Notebook: nanobody substitutions against an eRF1 domain-containing protein

Target, eRF1 domain-containing protein (possibly one domain of it): MDLVRIIGENRSERLVILGDKELAPRLGESLPPHLKDRLVGVQSVHQPRELGEMLELALPHFLRAEVREDVDLLSRLKEGVMRGGPATIGEEEVRAMFEQGRVETLILHPRDGDVARAEMHNQLVLIAQDYRTEVAFVDEPGVLDETDGVGALLRW

Starting nanobody, the first baseline, with each chain numbered sequentially: EVQLVESGGGLVQAGDSLRLSCTASGRTFGSYFMAWFRQAPGKEREFVSVIFLDRGRTDYADSVRGRFSISADSAKNTVYLQMNSLKPEDTAVYYCAVLDLVYDDTTGGYLLYAHWGQGTQVTVSS

The predicted pose of the binder on its target:
């Protein structure tokens, strides 16, 4: 069976290997370079499990990779705002940037129990879909902590 | 590449229903499955439901079994999550994922591929 075809044709996909404690790492080492670049974890599993259990075991590996990206996004947002680069914070500012077609990435920080924020975030997601803008919900602490939880990286 | 667009999130009251949808676009052929996960602020992301697109088999987390229903429209590359009898504990960002699980008979291991959507916020108030 062709590994490229089996794994899918999308180059942005992430990969976790699950298997025997001794053999699963060797599978990871044997992957072609373009698949190694997608590998975010190797999880030992010593007996067959149902799909749901496999997903639960793999999930922390996927999330650890996502956290790294989210921290990078928040760092870029902070730097852009502090140094006058292509970034902004705040609902009003982000909406204005959408109207100008300038939003590259919409960054949203949810807050437990904040109904108004959740409604506003969902409205912004709909706008982002119309502009085909990338959206990231980030749970990590950073520049959005004491704000309305809205930021954007801008194309210019 | 695969792009996932979730929609249908919003604010509802306990006991209400919502229907989420997730549309996959790009080159995705053959056997794969789609799943829903959710993450409440400050908590770890958890599995919600999965559907195998080639055979229509489904599975659910115990916390939502009997209340949530996953279905697919293969012609539209779209998966739906019907959420009934919603509780405040269901409040989370819901993520759709396209997954493929490949068995390697040389090592006896599995390769699990995932592409995640951007999420849609569901808020259930008392």
């Amino acid at each position: 069976m062709d590994l490229v075809r089996i794994i899918g044709e999308n180059r942005s996909e992430r990969l976790v290997i699950l298997g025997d404690k001794e053999l699963a790492p060797r599978l990871g080492e044997s992957l072609p370079p373009h698949l190694k670049d997608r590998l975010v974890g190797v999880q030992s599993v010593h007996q067959p499990r149902e799909l749901g259990e496999m997903l639960e075991l793999a999930l922390p590996h996927f999330l650890r990779a996502e956290v790294r990206e989210d921290v990078d996004l928040l760092s870029r947002l902070k730097e852009g705002v502090m140094r006058g680069g292509p970034a902004t914070i705040g609902e009003e500012e982000v909406r204005a940037m959408f109207e100008q077609g300038r939003v590259e990435t919409l960054i949203l920080h949810p807050r437990d129990g904040d109904v108004a924020r959740a409604e506003m975030h969902n409205q912004l997601v709909l706008i982002a879909q119309d502009y085909r803008t990338e959206v990231a919900f980030v749970d990590e602490p950073g520049v959005l902590d004491e704000t309305d939880g809205v930021g954007a990286l801008l194309r210019w | 590449e695969v792009q996932l667009v979730e929609s249908g999130g919003g604010l509802v009251q306990a006991g209400d229903s919502l229907r989420l949808s997730c549309t996959a676009s790009g080159r995705t052929f053959g056997s794969y499955f789609m799943a829903w996960f959710r993450q409440a602020p400050g908590k770890e992301r958890e599995f919600v439901s999965v559907i195998f697109l080639d055979r229509g088999r489904t599975d659910y987390a115990d916390s939502v079994r009997g209340r949530f229903s996953i279905s697919a429209d293969s012609a539209k590359n779209t998966v739906y999550l019907q959420m009934n009898s919603l509780k405040p504990e269901d409040t989370a960002v819901y993520y759709c994922a396209v997954l493929d699980l490949v068995y390697d008979d040389t090592t006896g291991g599995y390769l699990l591929y995932a592409h995640w959507g951007q999420g849609t916020q569901v808020t259930v108030s008392s």

Everything reported here is computational: a structure prediction model supplied both the poses and the verdicts, and no assay was run.

1. Trial 1 combined D100→Q, T106→V, G109→P and L111→N in CDR3, and was predicted to weaken binding severely. In the baseline, L111 lay against target L15 and L27, G109 brushed target L18 and G19, D100 grazed target I7, and T106 had no steady partner. With the four changes the model no longer settled on a placement. Polar N111 probably suited the greasy L15/L27 surface poorly, but the trial cannot separate it from the other three. The baseline was kept.

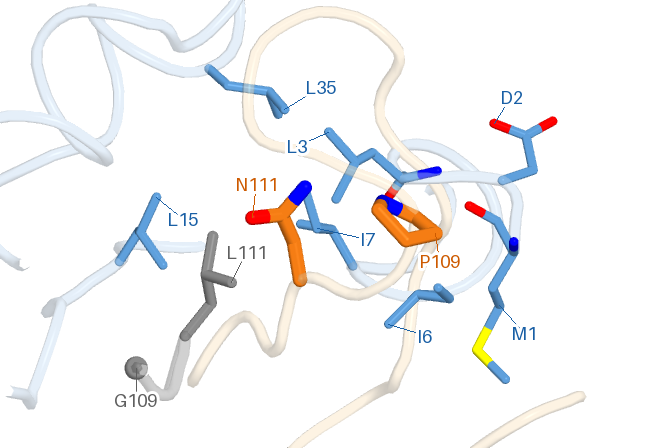
L111→N and G109→P near target I6, I7 and L15, laid onto the earlier design's pose; old side chains are gray, new ones orange and target residues blue. The close-ups each come from a single predicted structure, whose polar contacts are dashed; the text goes by what most predictions agree on, which may be fewer bonds.

2. Trial 2 paired F33→Y in CDR1 with L111→I in CDR3, and predicted binding was improved. Both new side chains kept the old partners: Y33 stayed against target L51, and I111 against target L15 and L27. Nearby, V102 gained contact with target L3 and T107 with target L27. These small gains may have contributed, though the contacts do not say which substitution mattered. Y33 and I111 entered the new baseline.

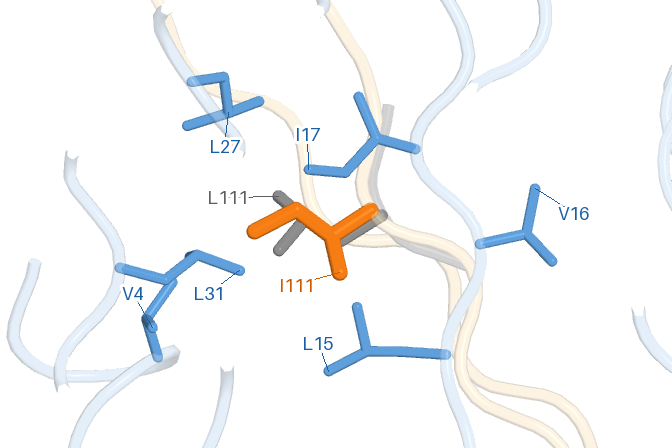
L111→I beside target L15, I17 and L27.

3. Trial 3 made Y33→F and I111→N, and underperformed the baseline in silico by a wide margin. Y33 had rested on target L51, and I111 on target L15 and L27; afterwards no trustworthy pose remained. F33 was the starting residue and had been compatible with a confident interface, so N111 is the likelier culprit, plausibly because its polar amide replaced a hydrophobic side chain among leucines. The baseline did not change.

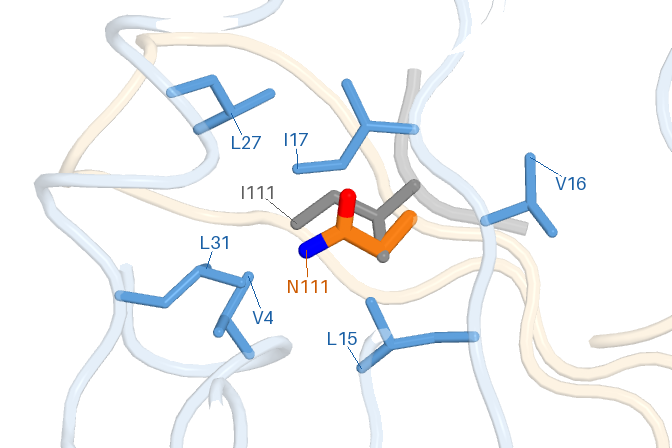
I111→N near target L15, I17 and L27, laid onto the earlier design's pose.

4. Trial 4 brought L99→F, Y103→K and Y113→L together in CDR3, and was predicted to be beneficial. F99 kept target L55 and also reached target F62, which its larger aromatic ring may explain. L113 held the same partners as Y113, target I7 and L15, while position 103 had no steady contact before or after. Some neighboring contacts disappeared, including L112 with target L18, so the gain was not uniform. All three substitutions were carried into the new baseline.

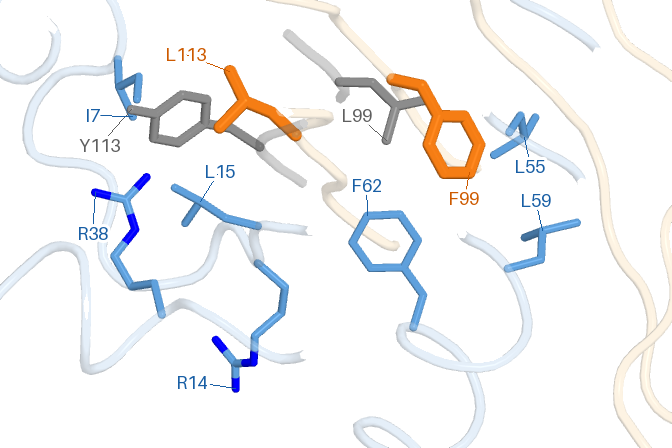
Y113→L and L99→F, with target I7, L15, L55 and F62.

5. Trial 5 joined F29→L in CDR1 with D104→E, L113→I and A114→K in CDR3, and was predicted to diminish binding greatly. This happened even though K114 formed a salt bridge with target E66 and kept the backbone pairing with target R14. K114 also lay against R14, and two positive charges side by side may have offset the gain. I113 and E104 kept their partners, L29 only grazed target I6, and H115 lost its hydrogen bond to target S12. With four changes, the blame stays shared. The baseline stood.

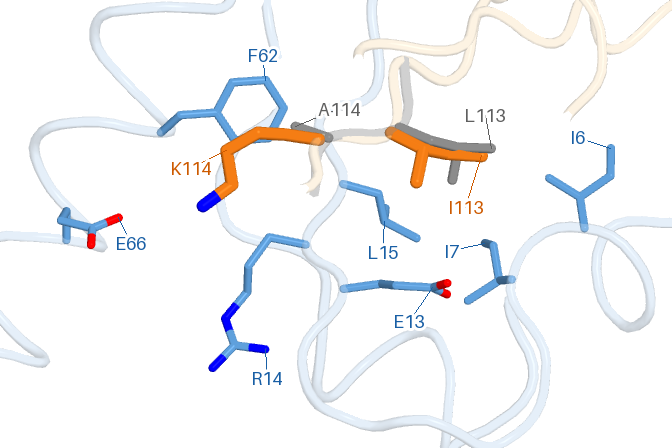
L113→I and A114→K around target I7, R14, L15 and E66.

6. Trial 6 tested Y33→R in CDR1 with Y110→H in CDR3, and predicted binding was reduced. R33 stayed near target L51 but lost L55; a charged side chain is probably a poorer match for these leucines than tyrosine. H110 preserved both the backbone pairing with target L18 and the contact with target M54, so its part is unclear. Farther off, W116 lost target L63 and E66. The baseline was retained.

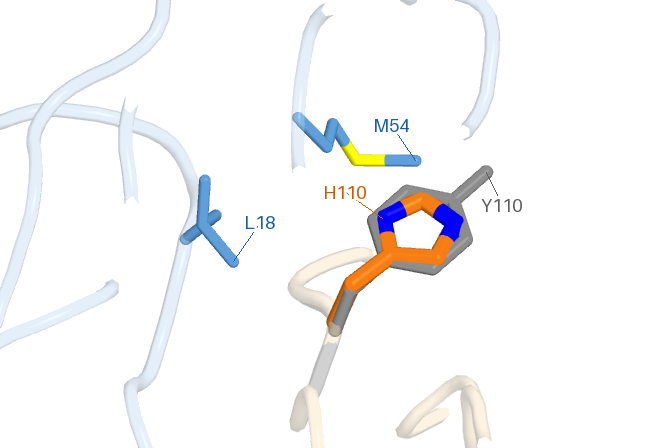
Y110→H beside target L18 and M54.

7. Trial 7 changed F99→L, L101→M, D104→F and L112→W, all in CDR3, and was predicted to be deleterious. W112 touched more of the target than L112 had, adding L18, L51, M54 and A58 while keeping its backbone pairing with V16. Elsewhere, L99 lost target F62, M101 lost target M54 and Y33 lost target L55, whereas F104 gained target I17. The bulk of W112 may have disturbed its neighbors, but that cannot be isolated here. The baseline was unchanged.

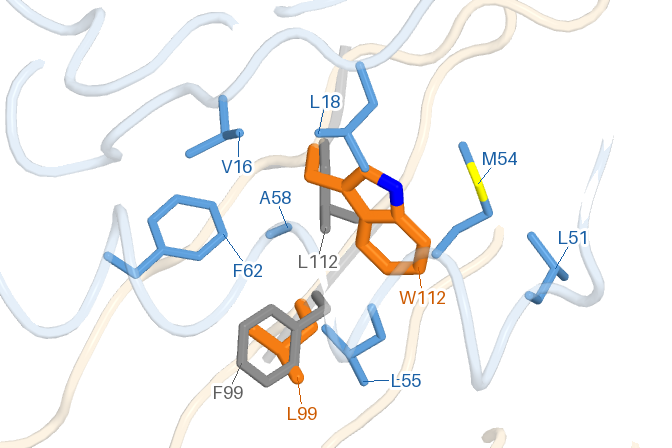
L112→W and F99→L among target L18, M54, L55 and F62.

8. Trial 8 combined Y33→F in CDR1 and L112→V in CDR3, and predicted binding was essentially unchanged. F33 kept target L51 and L55, so the hydroxyl of Y33 appeared dispensable in this baseline. V112 gave up target L55 but picked up L18 and A58, holding F62 and the backbone pairing with V16. Such an even exchange between hydrophobic partners fits the flat result. Neither substitution was carried forward.

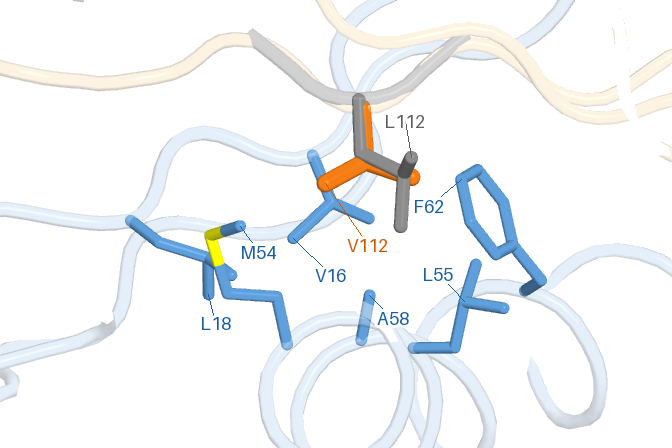
L112→V with target V16, L18, L55 and F62.

9. Trial 9 put F52→I in CDR2 together with Y110→W and L113→W in CDR3, and underperformed the baseline in silico. I52 and W110 kept their predecessors' contacts. W113 held target L15, lost I7, and reached I6, E13 and L35. Meanwhile Y33 lost target L55, F99 lost F62 and V102 lost I6. The large ring system at 113 may have displaced these neighbors, though the substitutions were not tested apart. The baseline remained in place.

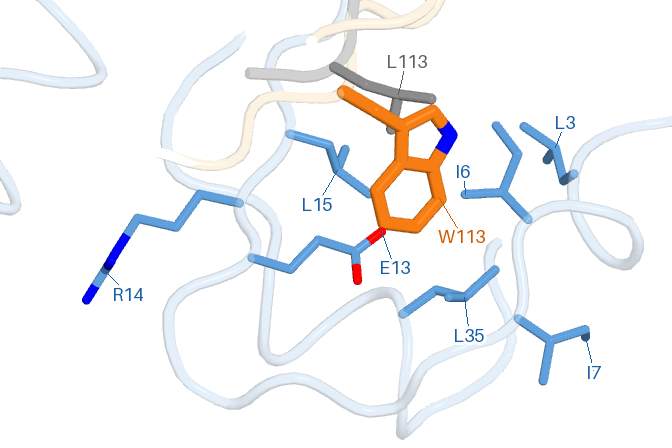
L113→W around target I6, I7, E13, L15 and L35.

10. Trial 10 made S31→T in CDR1 and G109→A in CDR3, and was predicted to be neutral. Position 31 had no steady target contact with either residue. A109 still only skimmed the target, although its reach extended from L18 and G19 to I17 and L27. One added methyl group was probably too small to matter much. The baseline carried on without either change.

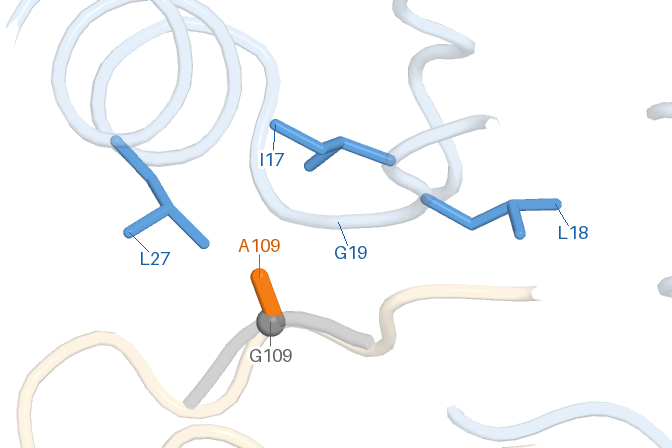
G109→A near target I17, L18, G19 and L27.

11. Trial 11 gathered L101→F, D105→E, G109→V and L112→I in CDR3, and was predicted to strengthen binding. V109 settled against target L23, A24 and L27, where G109 had merely brushed the surface; its hydrophobic side chain plausibly suited that patch. I112 kept target L55, F62 and the V16 backbone pairing, and added L18, M54 and A58. F101 exchanged target M54 for L55, while E105 lost a faint touch on M1. The side chain of Y33 also gained a hydrogen bond to the backbone of target G52. The four changes share the credit, and all became part of the new baseline.

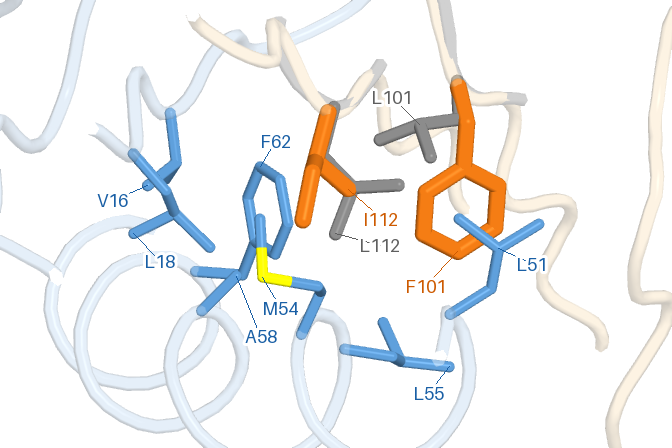
L112→I and L101→F among target L18, L51, L55 and F62.

12. Trial 12 grouped D104→E, Y110→A, L113→N and H115→Q in CDR3, and was predicted to weaken binding. A110 retained the backbone pairing with target L18 but lost L51 and M54. N113 kept only target L15, giving up I7 and E13. Q115 traded a hydrogen bond with target S12 for one with N10, and E104 lost its faint contacts. Less hydrophobic surface at 110 and 113 is a reasonable explanation, not a proven one. The baseline was left alone.

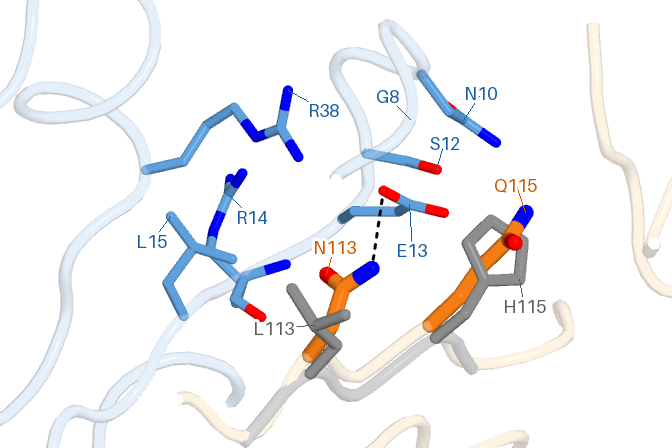
L113→N and H115→Q near target N10, S12, E13 and L15.

13. Trial 13 assembled Y33→H in CDR1 with V102→I, D104→N and I112→V in CDR3, and predicted binding was reduced. H33 lost the hydrogen bond to the backbone of target G52 and the contact with L55, resting on L51 instead. V112 lost target M54 and L55 but kept L18, A58, F62 and its backbone pairing. I102 added target M1 to I6, and N104 still touched M1 faintly. The smaller V112 may have filled the site less well, but no single cause stands out. The baseline persisted.

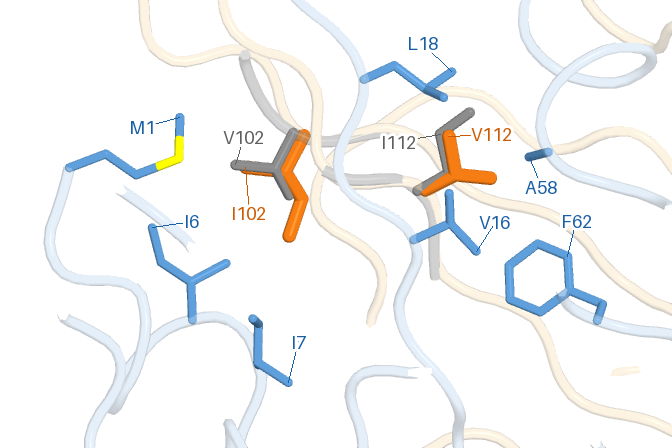
I112→V and V102→I with target M1, I6, L18 and F62.

14. Trial 14 introduced V109→E, I111→E and A114→L in CDR3, and was predicted to be severely deleterious. V109 had been lying against target L23, A24 and L27, and I111 against L3, I7, L15 and L27; A114 paired through its backbone with R14 and touched F62. None of this survived in a dependable pose. Placing two negative charges against hydrophobic residues is the likeliest reason, although L114 was not tested separately. The baseline held.

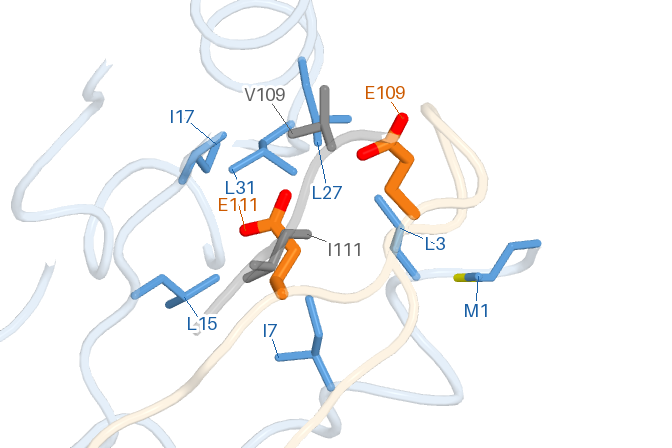
V109→E and I111→E near target L3, I7, L15 and L27, laid onto the earlier design's pose.

15. Trial 15 coupled I112→L with A114→V in CDR3, and was predicted to leave binding about the same. L112 lost only target A58, and V114 kept both the R14 backbone pairing and the F62 contact. Y33 lost its hydrogen bond to target G52, F99 lost L59 and F101 lost L55, with no clear penalty. The conserved hydrophobic character at 112 and 114 probably helps explain the tolerance. The baseline was not replaced.

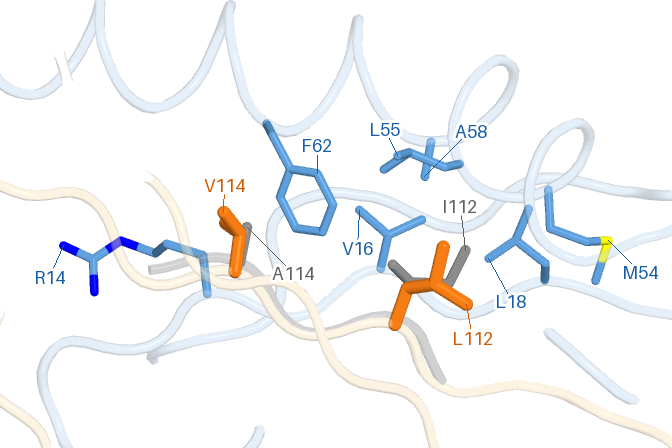
I112→L and A114→V beside target R14, L18, A58 and F62.

16. Trial 16 united Y32→W and Y33→V in CDR1 with F101→K and D104→N in CDR3, and was predicted to be neutral. V33 lost the hydrogen bond to target G52 and only grazed L55. K101 stayed against target L51 and swapped L55 for M54, perhaps because lysine's long hydrocarbon portion can lie along hydrophobic residues. W32, like Y32, had no steady contact, and N104 lost its faint ones. The baseline was preserved.

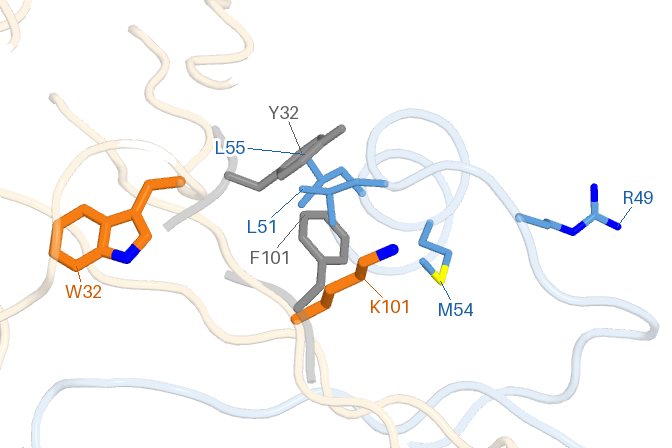
F101→K and Y32→W near target L51, M54 and L55.

17. Trial 17 combined F101→Y, K103→I, Y110→S and A114→P in CDR3, and was predicted to diminish binding drastically. P114 lost the backbone pairing with target R14, as might be expected of a residue without a backbone NH, and bonded through its backbone to S12 instead. S110 kept its backbone pairing with target L18 but lost L51 and M54. Y101 kept target L51 and lost L55, while I103 merely grazed M1. The separate contributions remain unresolved. The baseline was kept.

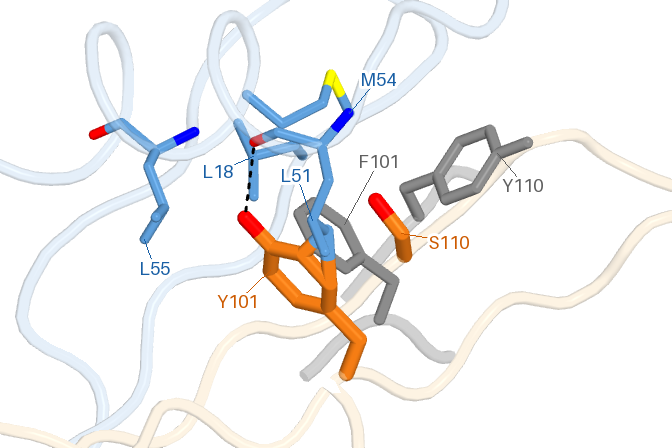
Y110→S and F101→Y with target L18, L51, M54 and L55.

The overall best was the design from trial 11, predicted to bind far better than the starting nanobody. It carries F33→Y, L99→F, L101→F, Y103→K, D105→E, G109→V, L111→I, L112→I and Y113→L.

Final nanobody: EVQLVESGGGLVQAGDSLRLSCTASGRTFGSYYMAWFRQAPGKEREFVSVIFLDRGRTDYADSVRGRFSISADSAKNTVYLQMNSLKPEDTAVYYCAVFDFVKDETTGVYIILAHWGQGTQVTVSS

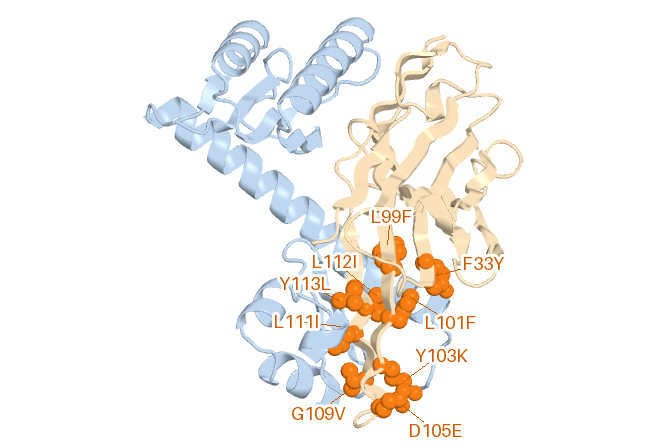
The whole final complex, with the target pale blue, the binder pale orange and the side chains that differ from the start shown as orange spheres.

What this target wants, as far as the predictions go, is a hydrophobic CDR3 that also pairs with it through the backbone. Position 111 gives the clearest lesson: leucine or isoleucine suits target L15 and L27, whereas every trial with asparagine or glutamate there lost its confident pose. At 112, isoleucine and leucine look interchangeable, valine gave mixed results, and tryptophan appeared only in a weaker combination. At 113, leucine is favored beside target I7 and L15; isoleucine, tryptophan and asparagine all came in losing groups. Position 109 favors valine against L23, A24 and L27, tolerates alanine, and is a risky place for proline or glutamate.

Phenylalanine at 99 is favored near L55 and F62, while 101 accepts phenylalanine or lysine near L51. Tyrosine is the safest choice at 110, since every replacement came in a losing group, even where the backbone pairing with L18 survived. Position 114 favors small alanine or valine; lysine, leucine and proline accompanied large predicted losses. At 33, tyrosine, phenylalanine and valine were all tolerated, so the bond to G52 seems optional, while arginine and histidine appeared only in weaker sets. Most of these substitutions were tested in groups, so apart from the warning at 111, they are best read as leanings. The framework contacts were never varied, and their importance remains open.